The target was methylglyoxal synthase from Desulfocurvibacter africanus.

Target sequence: MPQFIGFVAHDACKDDLLAWVSTHKERFRDRRIVATGTTGGLLAKAFPELSVTQLLSGPLGGDAQLATMIAEDRLALLVFLIDPMSPQPHDVDVRTLLRMAVLHNVPAAFNIATADYLVESRLFGSAYKPGRRDFSEHLGRLKA

Starting binder, a nanobody numbered sequentially along its chain: EVQLVESGGGLVQAGGSLRLSCVASGIIDPNSFMAWYRQPPGNERDWVATIHKGRISYADSVKGRFTVSRDNAKNTLYLQMNSLEPEDTATYYCWDSKLEIWGQGTLVTVSS

Folding the sequences together gives this model.
Amino acid sequence: MPQFIGFVAHDACKDDLLAWVSTHKERFRDRRIVATGTTGGLLAKAFPELSVTQLLSGPLGGDAQLATMIAEDRLALLVFLIDPMSPQPHDVDVRTLLRMAVLHNVPAAFNIATADYLVESRLFGSAYKPGRRDFSEHLGRLKA
Amino acid sequence: EVQLVESGGGLVQAGGSLRLSCVASGIIDPNSFMAWYRQPPGNERDWVATIHKGRISYADSVKGRFTVSRDNAKNTLYLQMNSLEPEDTATYYCWDSKLEIWGQGTLVTVSS
Repeated sequence: MPQFIGFVAHDACKDDLLAWVSTHKERFRDRRIVATGTTGGLLAKAFPELSVTQLLSGPLGGDAQLATMIAEDRLALLVFLIDPMSPQPHDVDVRTLLRMAVLHNVPAAFNIATADYLVESRLFGSAYKPGRRDFSEHLGRLKA
Repeated sequence: EVQLVESGGGLVQAGGSLRLSCVASGIIDPNSFMAWYRQPPGNERDWVATIHKGRISYADSVKGRFTVSRDNAKNTLYLQMNSLEPEDTATYYCWDSKLEIWGQGTLVTVSS
């Protein structure tokens, strides 16, 4: 299945995400990007040459769409810029995506500094696949 | 209502230079993500350069030849274009992420 890069930003962080993407734009030229709500809309408008798929907004289930992609091993990387001071009611829920990224061992950045490390890593764009927890022995037929 | 007005376009020979300005008619967020785009005749609008809180990025096709700058006191975004080539011929637009508005554009024509 194709691997995507997931971008999410709380309202106060959307311009920081746009600026960060512009700094690393050439690293994303041949990558598939998914982004929630208005973050996806802004990225698509700002960078028409990038492959951006706009998911639903947080209130309409965009976090669930991303969580599903994580569970299906379709997300190679999550960059989720968080506003710790004044998150808005319509902002994507951090806790859900954090839990899913941890559970499925998806590389995740919640600030720009970590995001820089991830995209500048030799592992970015390589065949590297992080190890995953094996749930089969504990859950029978159910998969995470 | 805030408007963005581009200016400074014109006819220039290859190898020449132009300086474009984008002036806002009112107050804009000094920390907004602002960008330059261009639309070549008969083609889609392409990203050219961005500036946000002093972070600047350029499309590969213009890197080293174009320079973006921003004067917040004048509500003005600039694009200095050097070593112009015929493929730089386009209508140039500015864009502000907070207002999500475009200017009317300024035409740049680069002759061989």

All structures and changes in binding described here came from prediction, and none was measured.

Step 1 swapped G54K into CDR2 of the starting nanobody. The bottom line was improved predicted binding. Neither the glycine nor the lysine kept a steady contact with the target, but the neighbouring binder residue R55 now packed against target A19. Glycine leaves a backbone unusually flexible, so replacing it may have steadied the loop and positioned R55, although the contacts alone did not establish that. G54K was carried forward as the new baseline.

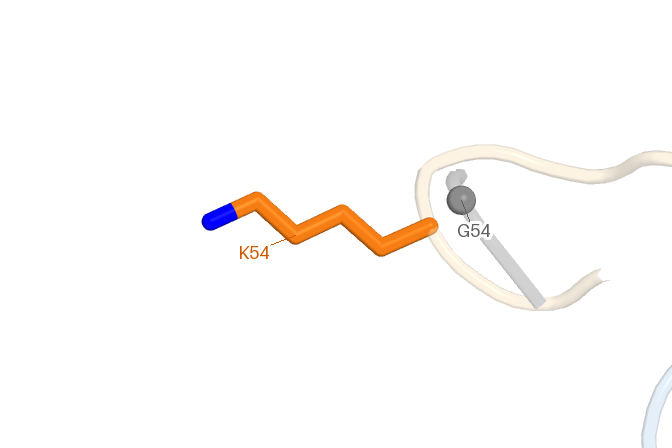
Close-up of G54K, with the old residue in gray and the new in orange; target residues are blue in these views, but none is near enough to appear here. Here and below, any dashes link polar atoms that lie close in one sampled model; a bond that most other predictions lack is treated as absent in the text.

Step 2 tried R55K, also in CDR2. The modelled complex was likely looser than with the baseline. There, the arginine had packed on target A19 and hydrogen-bonded to target T23, whereas the lysine only grazed target S22 and T23. The swap kept the positive charge, so the loss probably lay in arginine's longer reach and its broad, hydrogen-bonding guanidinium group. R55 stayed.

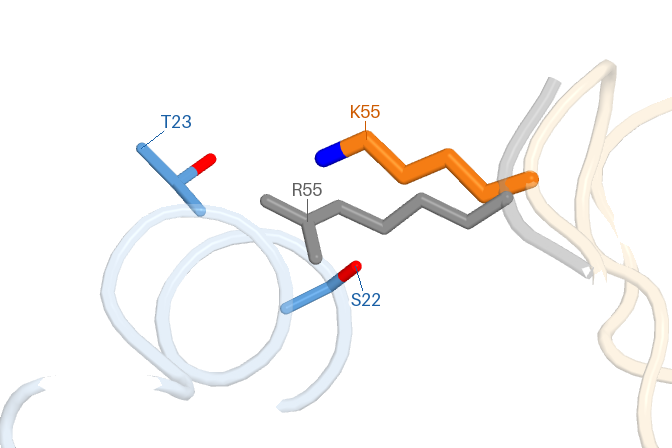
R55K beside target S22 and T23, with the old binder laid onto the new pose.

Step 3 was F33W, in CDR1. Due to this swap, the predicted interaction was badly undermined. The phenylalanine had rested on target D15, L18 and A19. The tryptophan kept L18 but otherwise lay against target S22, A46 and F47, and the binder shifted.

Binder Y37 lost its packing on target A46 and moved its hydrogen bond from that residue's backbone to the backbone of target K45. Binder W47 traded target K25 for P48, and binder S57 gained a hydrogen bond to target K25. The larger ring apparently could not fit without displacing the interface, and the new contacts did not compensate. The swap was dropped.

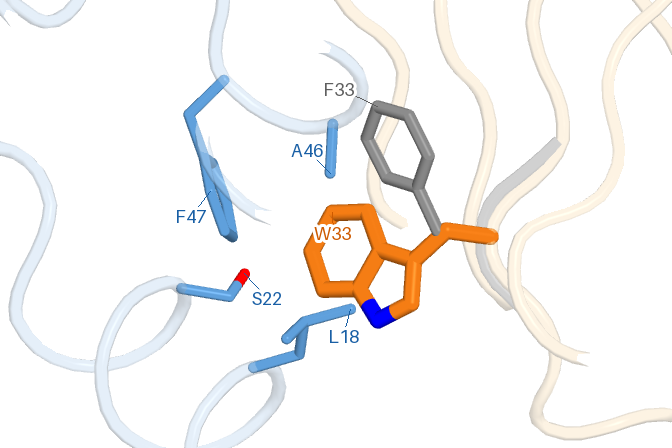
F33W among target L18, S22, A46 and F47, with the old binder laid onto the new pose.

Step 4 tested T50W in CDR2, and the bottom line was much poorer predicted binding. The threonine had both packed against and hydrogen-bonded to target S22. With tryptophan, the binder could not be placed reliably on the target. A bulky indole was probably too much for a spot where a compact polar side chain met the target's helix. The baseline was unchanged.

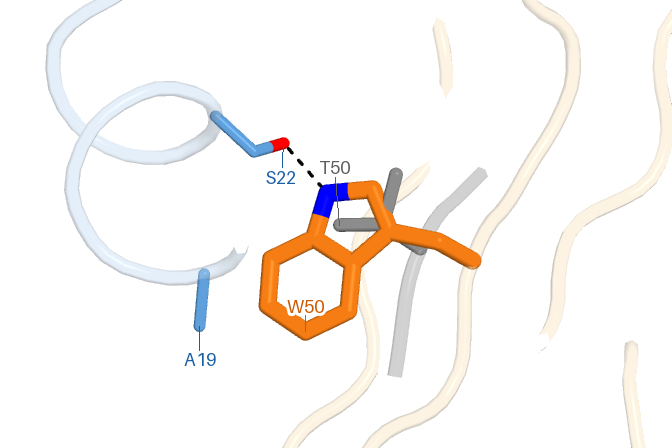
T50W shown with target A19 and S22.

Step 5 returned to CDR2 with R55G. The complex with this variant was predicted to be far looser than with the baseline. Glycine had no side chain to replace the arginine's packing on target A19 or its hydrogen bond to target T23, and no dependable pose emerged. Added loop flexibility may have compounded the loss, which would fit the milder setback with lysine. R55 was kept.

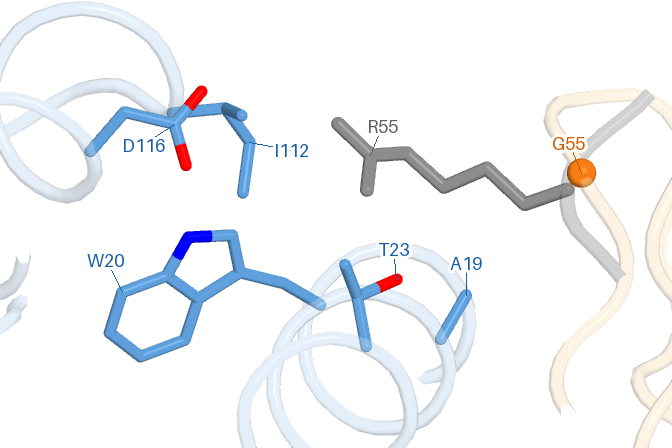
R55G laid onto the earlier design's pose, with target A19, W20, T23, I112 and D116.

Step 6 made the CDR2 swap S57Q, which severely weakened the predicted interaction. The serine had sat against target S22 and formed a hydrogen bond with it, while the glutamine variant's position on the target was uncertain. Glutamine can form hydrogen bonds too, but its polar group lies farther from the backbone and may have overshot so close a partner. The swap was discarded.

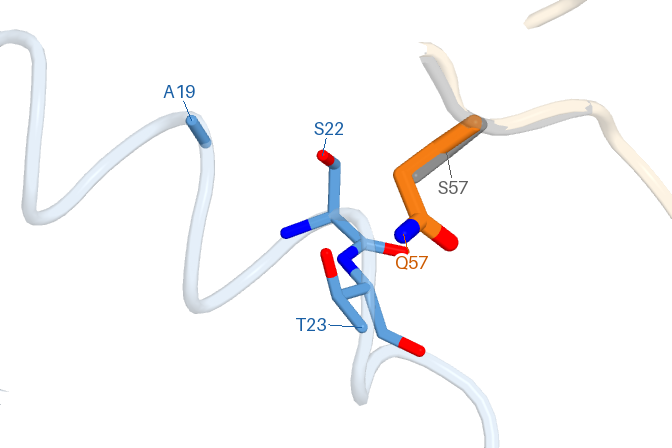
S57Q laid onto the earlier design's pose, near target A19, S22 and T23.

Step 7 moved to CDR3 with S97D. On balance, predicted binding was much poorer. The serine hydroxyl had hydrogen-bonded to target D15, and the aspartate variant gave no trustworthy pose. The swap would have replaced a small hydrogen-bond donor with a negative charge facing another negative charge, a plausible source of the damage. S97 remained.

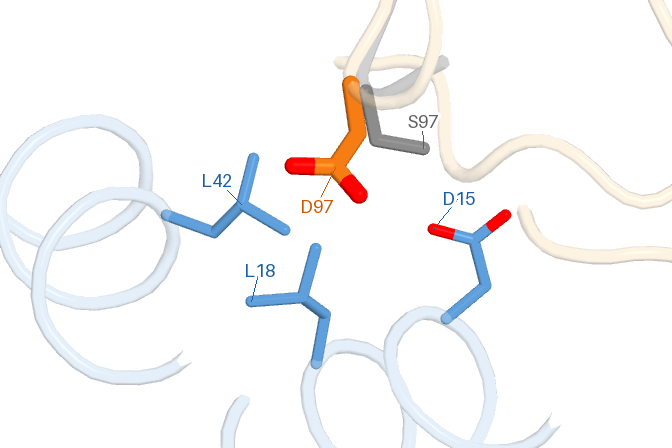
S97D laid onto the earlier design's pose, with target D15, L18 and L42.

Step 8 tried S32A in CDR1, and the modelled complex was likely looser than the baseline's. Serine and alanine both made only glancing contact with target D15. Elsewhere, binder S57 lost its hydrogen bond to target S22. Any effect was presumably indirect, since the contacts at position 32 itself did not explain the decline. The swap was not kept.

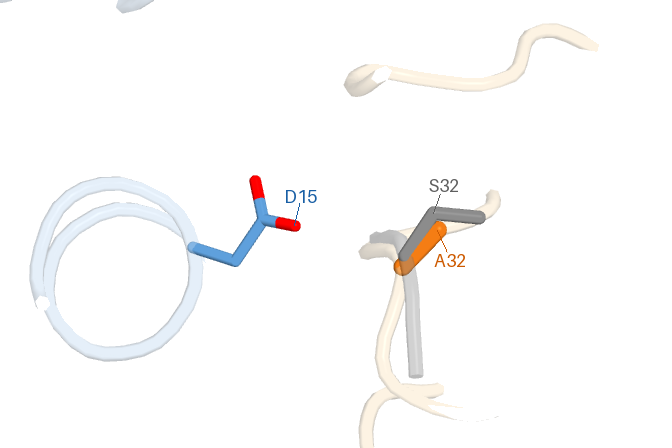
S32A next to target D15.

Step 9 was W95L, at the base of CDR3. With this swap, the predicted interaction was greatly weakened. The tryptophan had spread across target L18, L42 and A46, a nonpolar patch formed by neighbouring helices. The leucine variant could not be positioned with any certainty. Leucine is hydrophobic as well, but it probably lacked the broad, flat surface needed to cover that patch. W95 stayed.

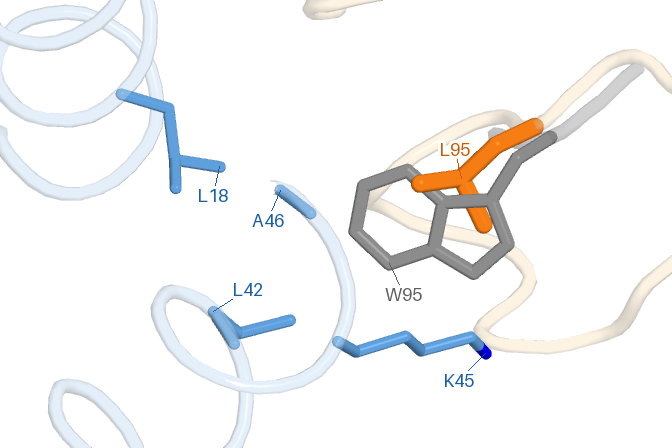
W95L with target L18, L42, K45 and A46.

Step 10 put R55D into CDR2, and the upshot was poorer predicted binding. The arginine's contacts with target A19 and T23 disappeared, and the aspartate merely brushed target S22. The pose also moved. Binder F33 left target D15 and picked up target A46 and F47, while binder Y37 let go of target A46 and hydrogen-bonded to the backbone of target K45.

This resembled the shift seen with F33W. Reversing the charge cost less than swapping to glycine, and keeping the charge with lysine had not preserved predicted binding. Arginine's shape and reach therefore seemed to matter more than charge alone. The baseline held.

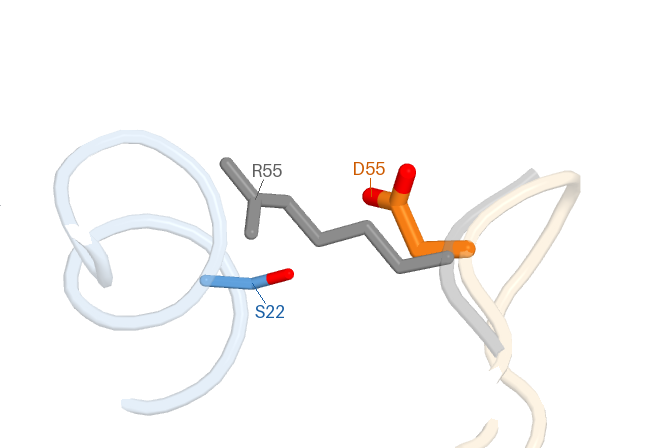
R55D near target S22, with the old binder laid onto the new pose.

Step 11 tested F33E in CDR1. The resulting complex was expected to be far looser than with the baseline. The ring that had packed on target D15, L18 and A19 was gone, and no reliable binding arrangement was found. Glutamate would have brought a charge against nonpolar side chains and close to the acidic D15. Taken with F33W, this suggested that the site needed a nonpolar group of about phenylalanine's size. F33 was retained.

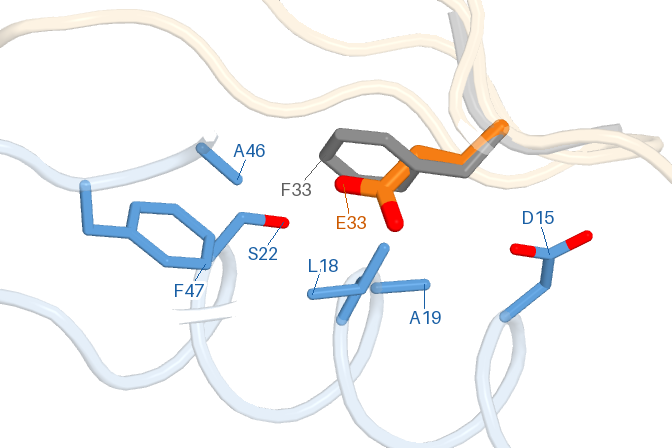
F33E laid onto the earlier design's pose, among target D15, L18, A19, S22, A46 and F47.

Step 12 introduced S97L in CDR3. Because of it, the predicted interaction suffered heavily. Leucine could not replace the serine's hydrogen bond to target D15, and the model settled on no credible pose. Since a neutral side chain had now fared as badly as aspartate, charge repulsion could not be the whole story at this position. Extra bulk probably contributed too. The swap was set aside.

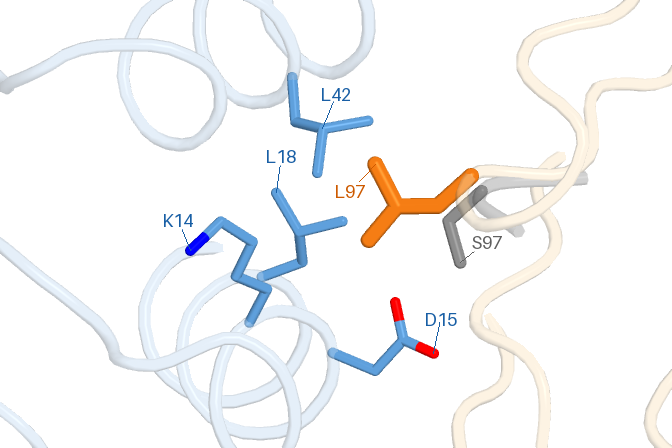
S97L laid onto the earlier design's pose, with target K14, D15, L18 and L42.

Step 13 tried S32I in CDR1. The bottom line was that predicted binding was essentially unaffected. Isoleucine, like serine, only skimmed target D15. Binder W95 gained packing on target K45, while binder S57 lost its hydrogen bond to target S22 and binder K98 lost its salt bridge to target D15. The same S57 bond had disappeared with S32A, so its loss alone could not account for that earlier decline. With no clear gain, the baseline kept S32.

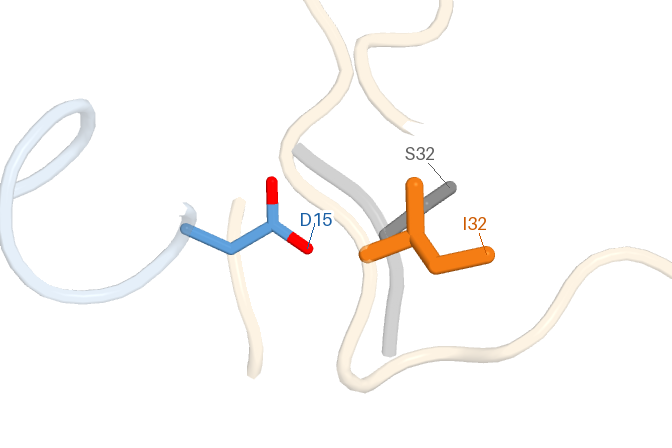
S32I alongside target D15.

Step 14 made the conservative CDR3 swap S97T. The complex was predicted to be much looser than with the baseline. Threonine retained a hydroxyl that could in principle have bonded to target D15 as the serine's did, yet the variant had no convincing pose. The only addition was a methyl branch near the backbone, which suggested very little spare room or a strict requirement on the hydroxyl's direction. S97 stayed in place.

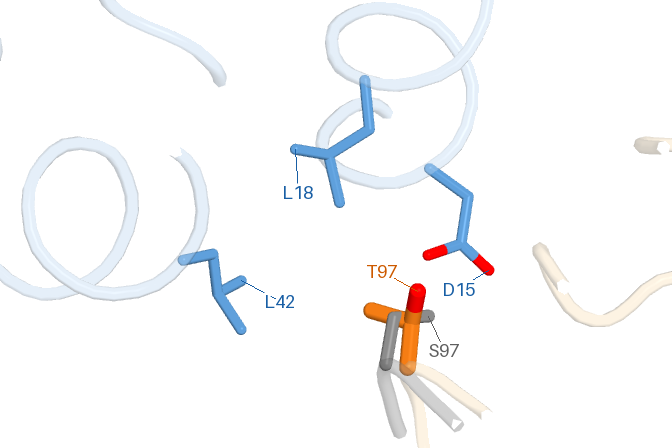
S97T with target D15, L18 and L42.

Step 15 was S32Y, in CDR1, and it sharply undermined the predicted interaction. The serine had scarcely touched target D15, but with tyrosine the binder's placement became unreliable. A large ring may have crowded the loop or the adjacent binder F33. Size did not order all the results here, however, because isoleucine had been tolerated better than alanine. The baseline was left alone.

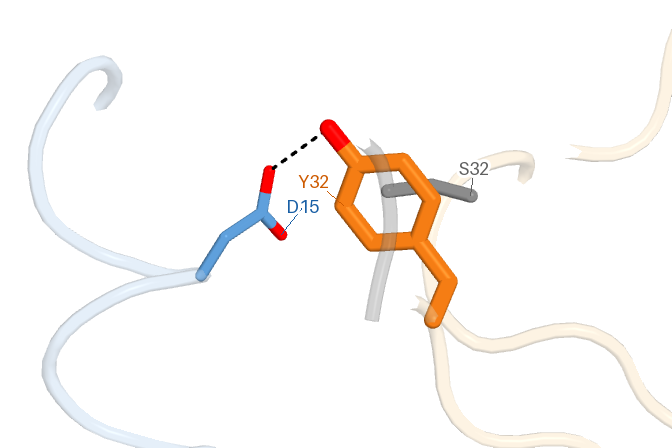
S32Y close to target D15.

Step 16 tested S97R in CDR3. The net result was much poorer predicted binding. In place of the serine's hydrogen bond, the arginine formed a salt bridge with target D15 and packed on target L18 and L42. Meanwhile, binder K98 lost its own salt bridge to D15, binder W95 lost its packing on L42, and binder S57 lost its hydrogen bond to target S22.

The arginine seemed to take over partners that its neighbours had already served. Acidic, nonpolar, hydroxyl-bearing and basic replacements had all fared badly, and all were larger than serine, which pointed to limited space. The swap was rejected.

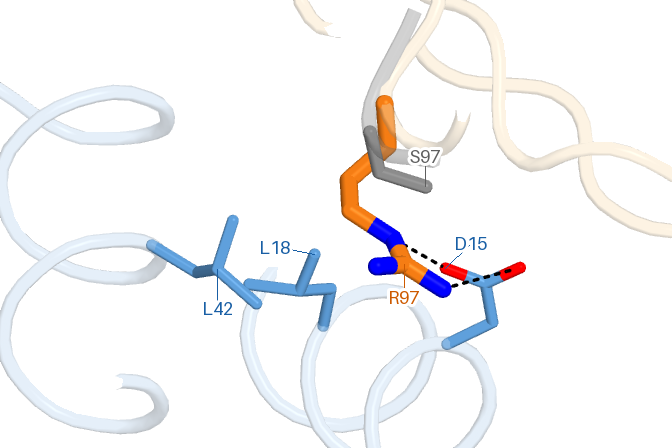
S97R with target D15, L18 and L42.

Step 17 swapped T50N into CDR2. The modelled complex was likely tighter than with the baseline. Asparagine kept a hydrogen bond to target S22, although it did not keep the threonine's packing on that residue. The contacts therefore gave no clear reason for the gain. The amide may have offered better hydrogen-bond geometry while remaining compact enough for a site that had not accommodated tryptophan. T50N was carried forward.

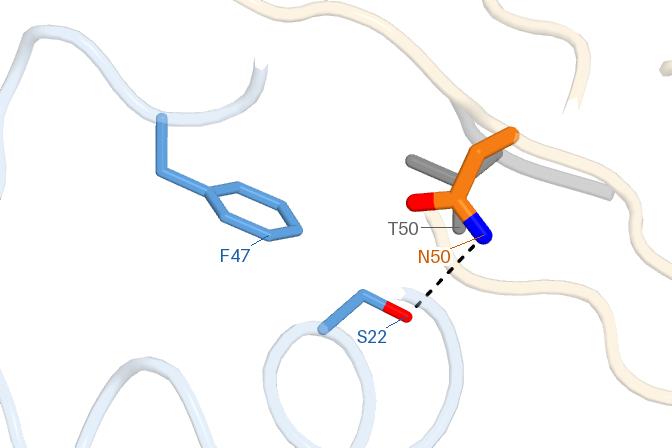
T50N with target S22 and F47.

The best design overall combined G54K and T50N. It had a confidently modelled interface and was predicted to bind far better than the starting nanobody.

Final sequence: EVQLVESGGGLVQAGGSLRLSCVASGIIDPNSFMAWYRQPPGNERDWVANIHKKRISYADSVKGRFTVSRDNAKNTLYLQMNSLEPEDTATYYCWDSKLEIWGQGTLVTVSS

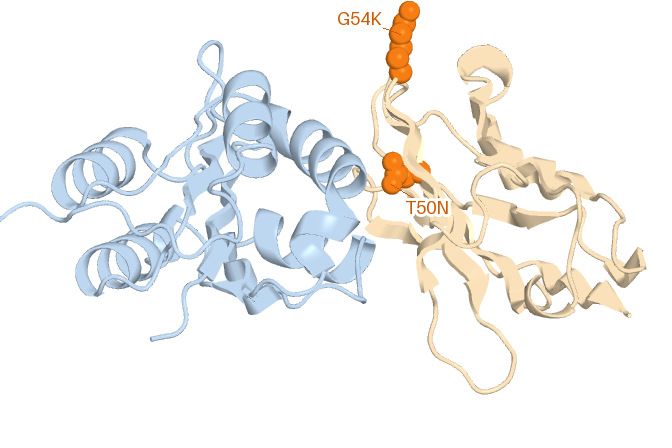
The whole final complex, with the target in pale blue, the binder in pale orange and the side chains that differ from the start as orange spheres.

Taken together, the predictions favored aromatic side chains of the right size against the target's helices. Binder F33 covered target D15, L18 and A19, and binder W95 covered target L42, K45 and A46. Around target S22 they favored compact hydrogen-bonding residues, N50 and S57, and beside target D15 they favored serine at binder position 97. Arginine was preferred at binder position 55, where it packed on target A19. Lysine did better than glycine at position 54, apparently without any steady contact of its own.

Other contacts in the best model were never tested by a swap. Binder K53, K98 and E100 formed salt bridges with target D16, D15 and K45, respectively. Binder H52 packed on target D15, D16 and A19, binder Y37 hydrogen-bonded to the backbone of target A46, and binder W47 lay against target K25 and F47. Binder D60 remained near the like-charged target E26, at unknown cost.

The predictions disfavored enlarging or charging F33, shrinking W95, replacing R55, lengthening S57, placing a large ring at binder position 32 or 50, and putting anything bigger than serine at position 97. Overall, they favored a close fit that preserved the existing pose over new contacts gained at the expense of neighbouring ones.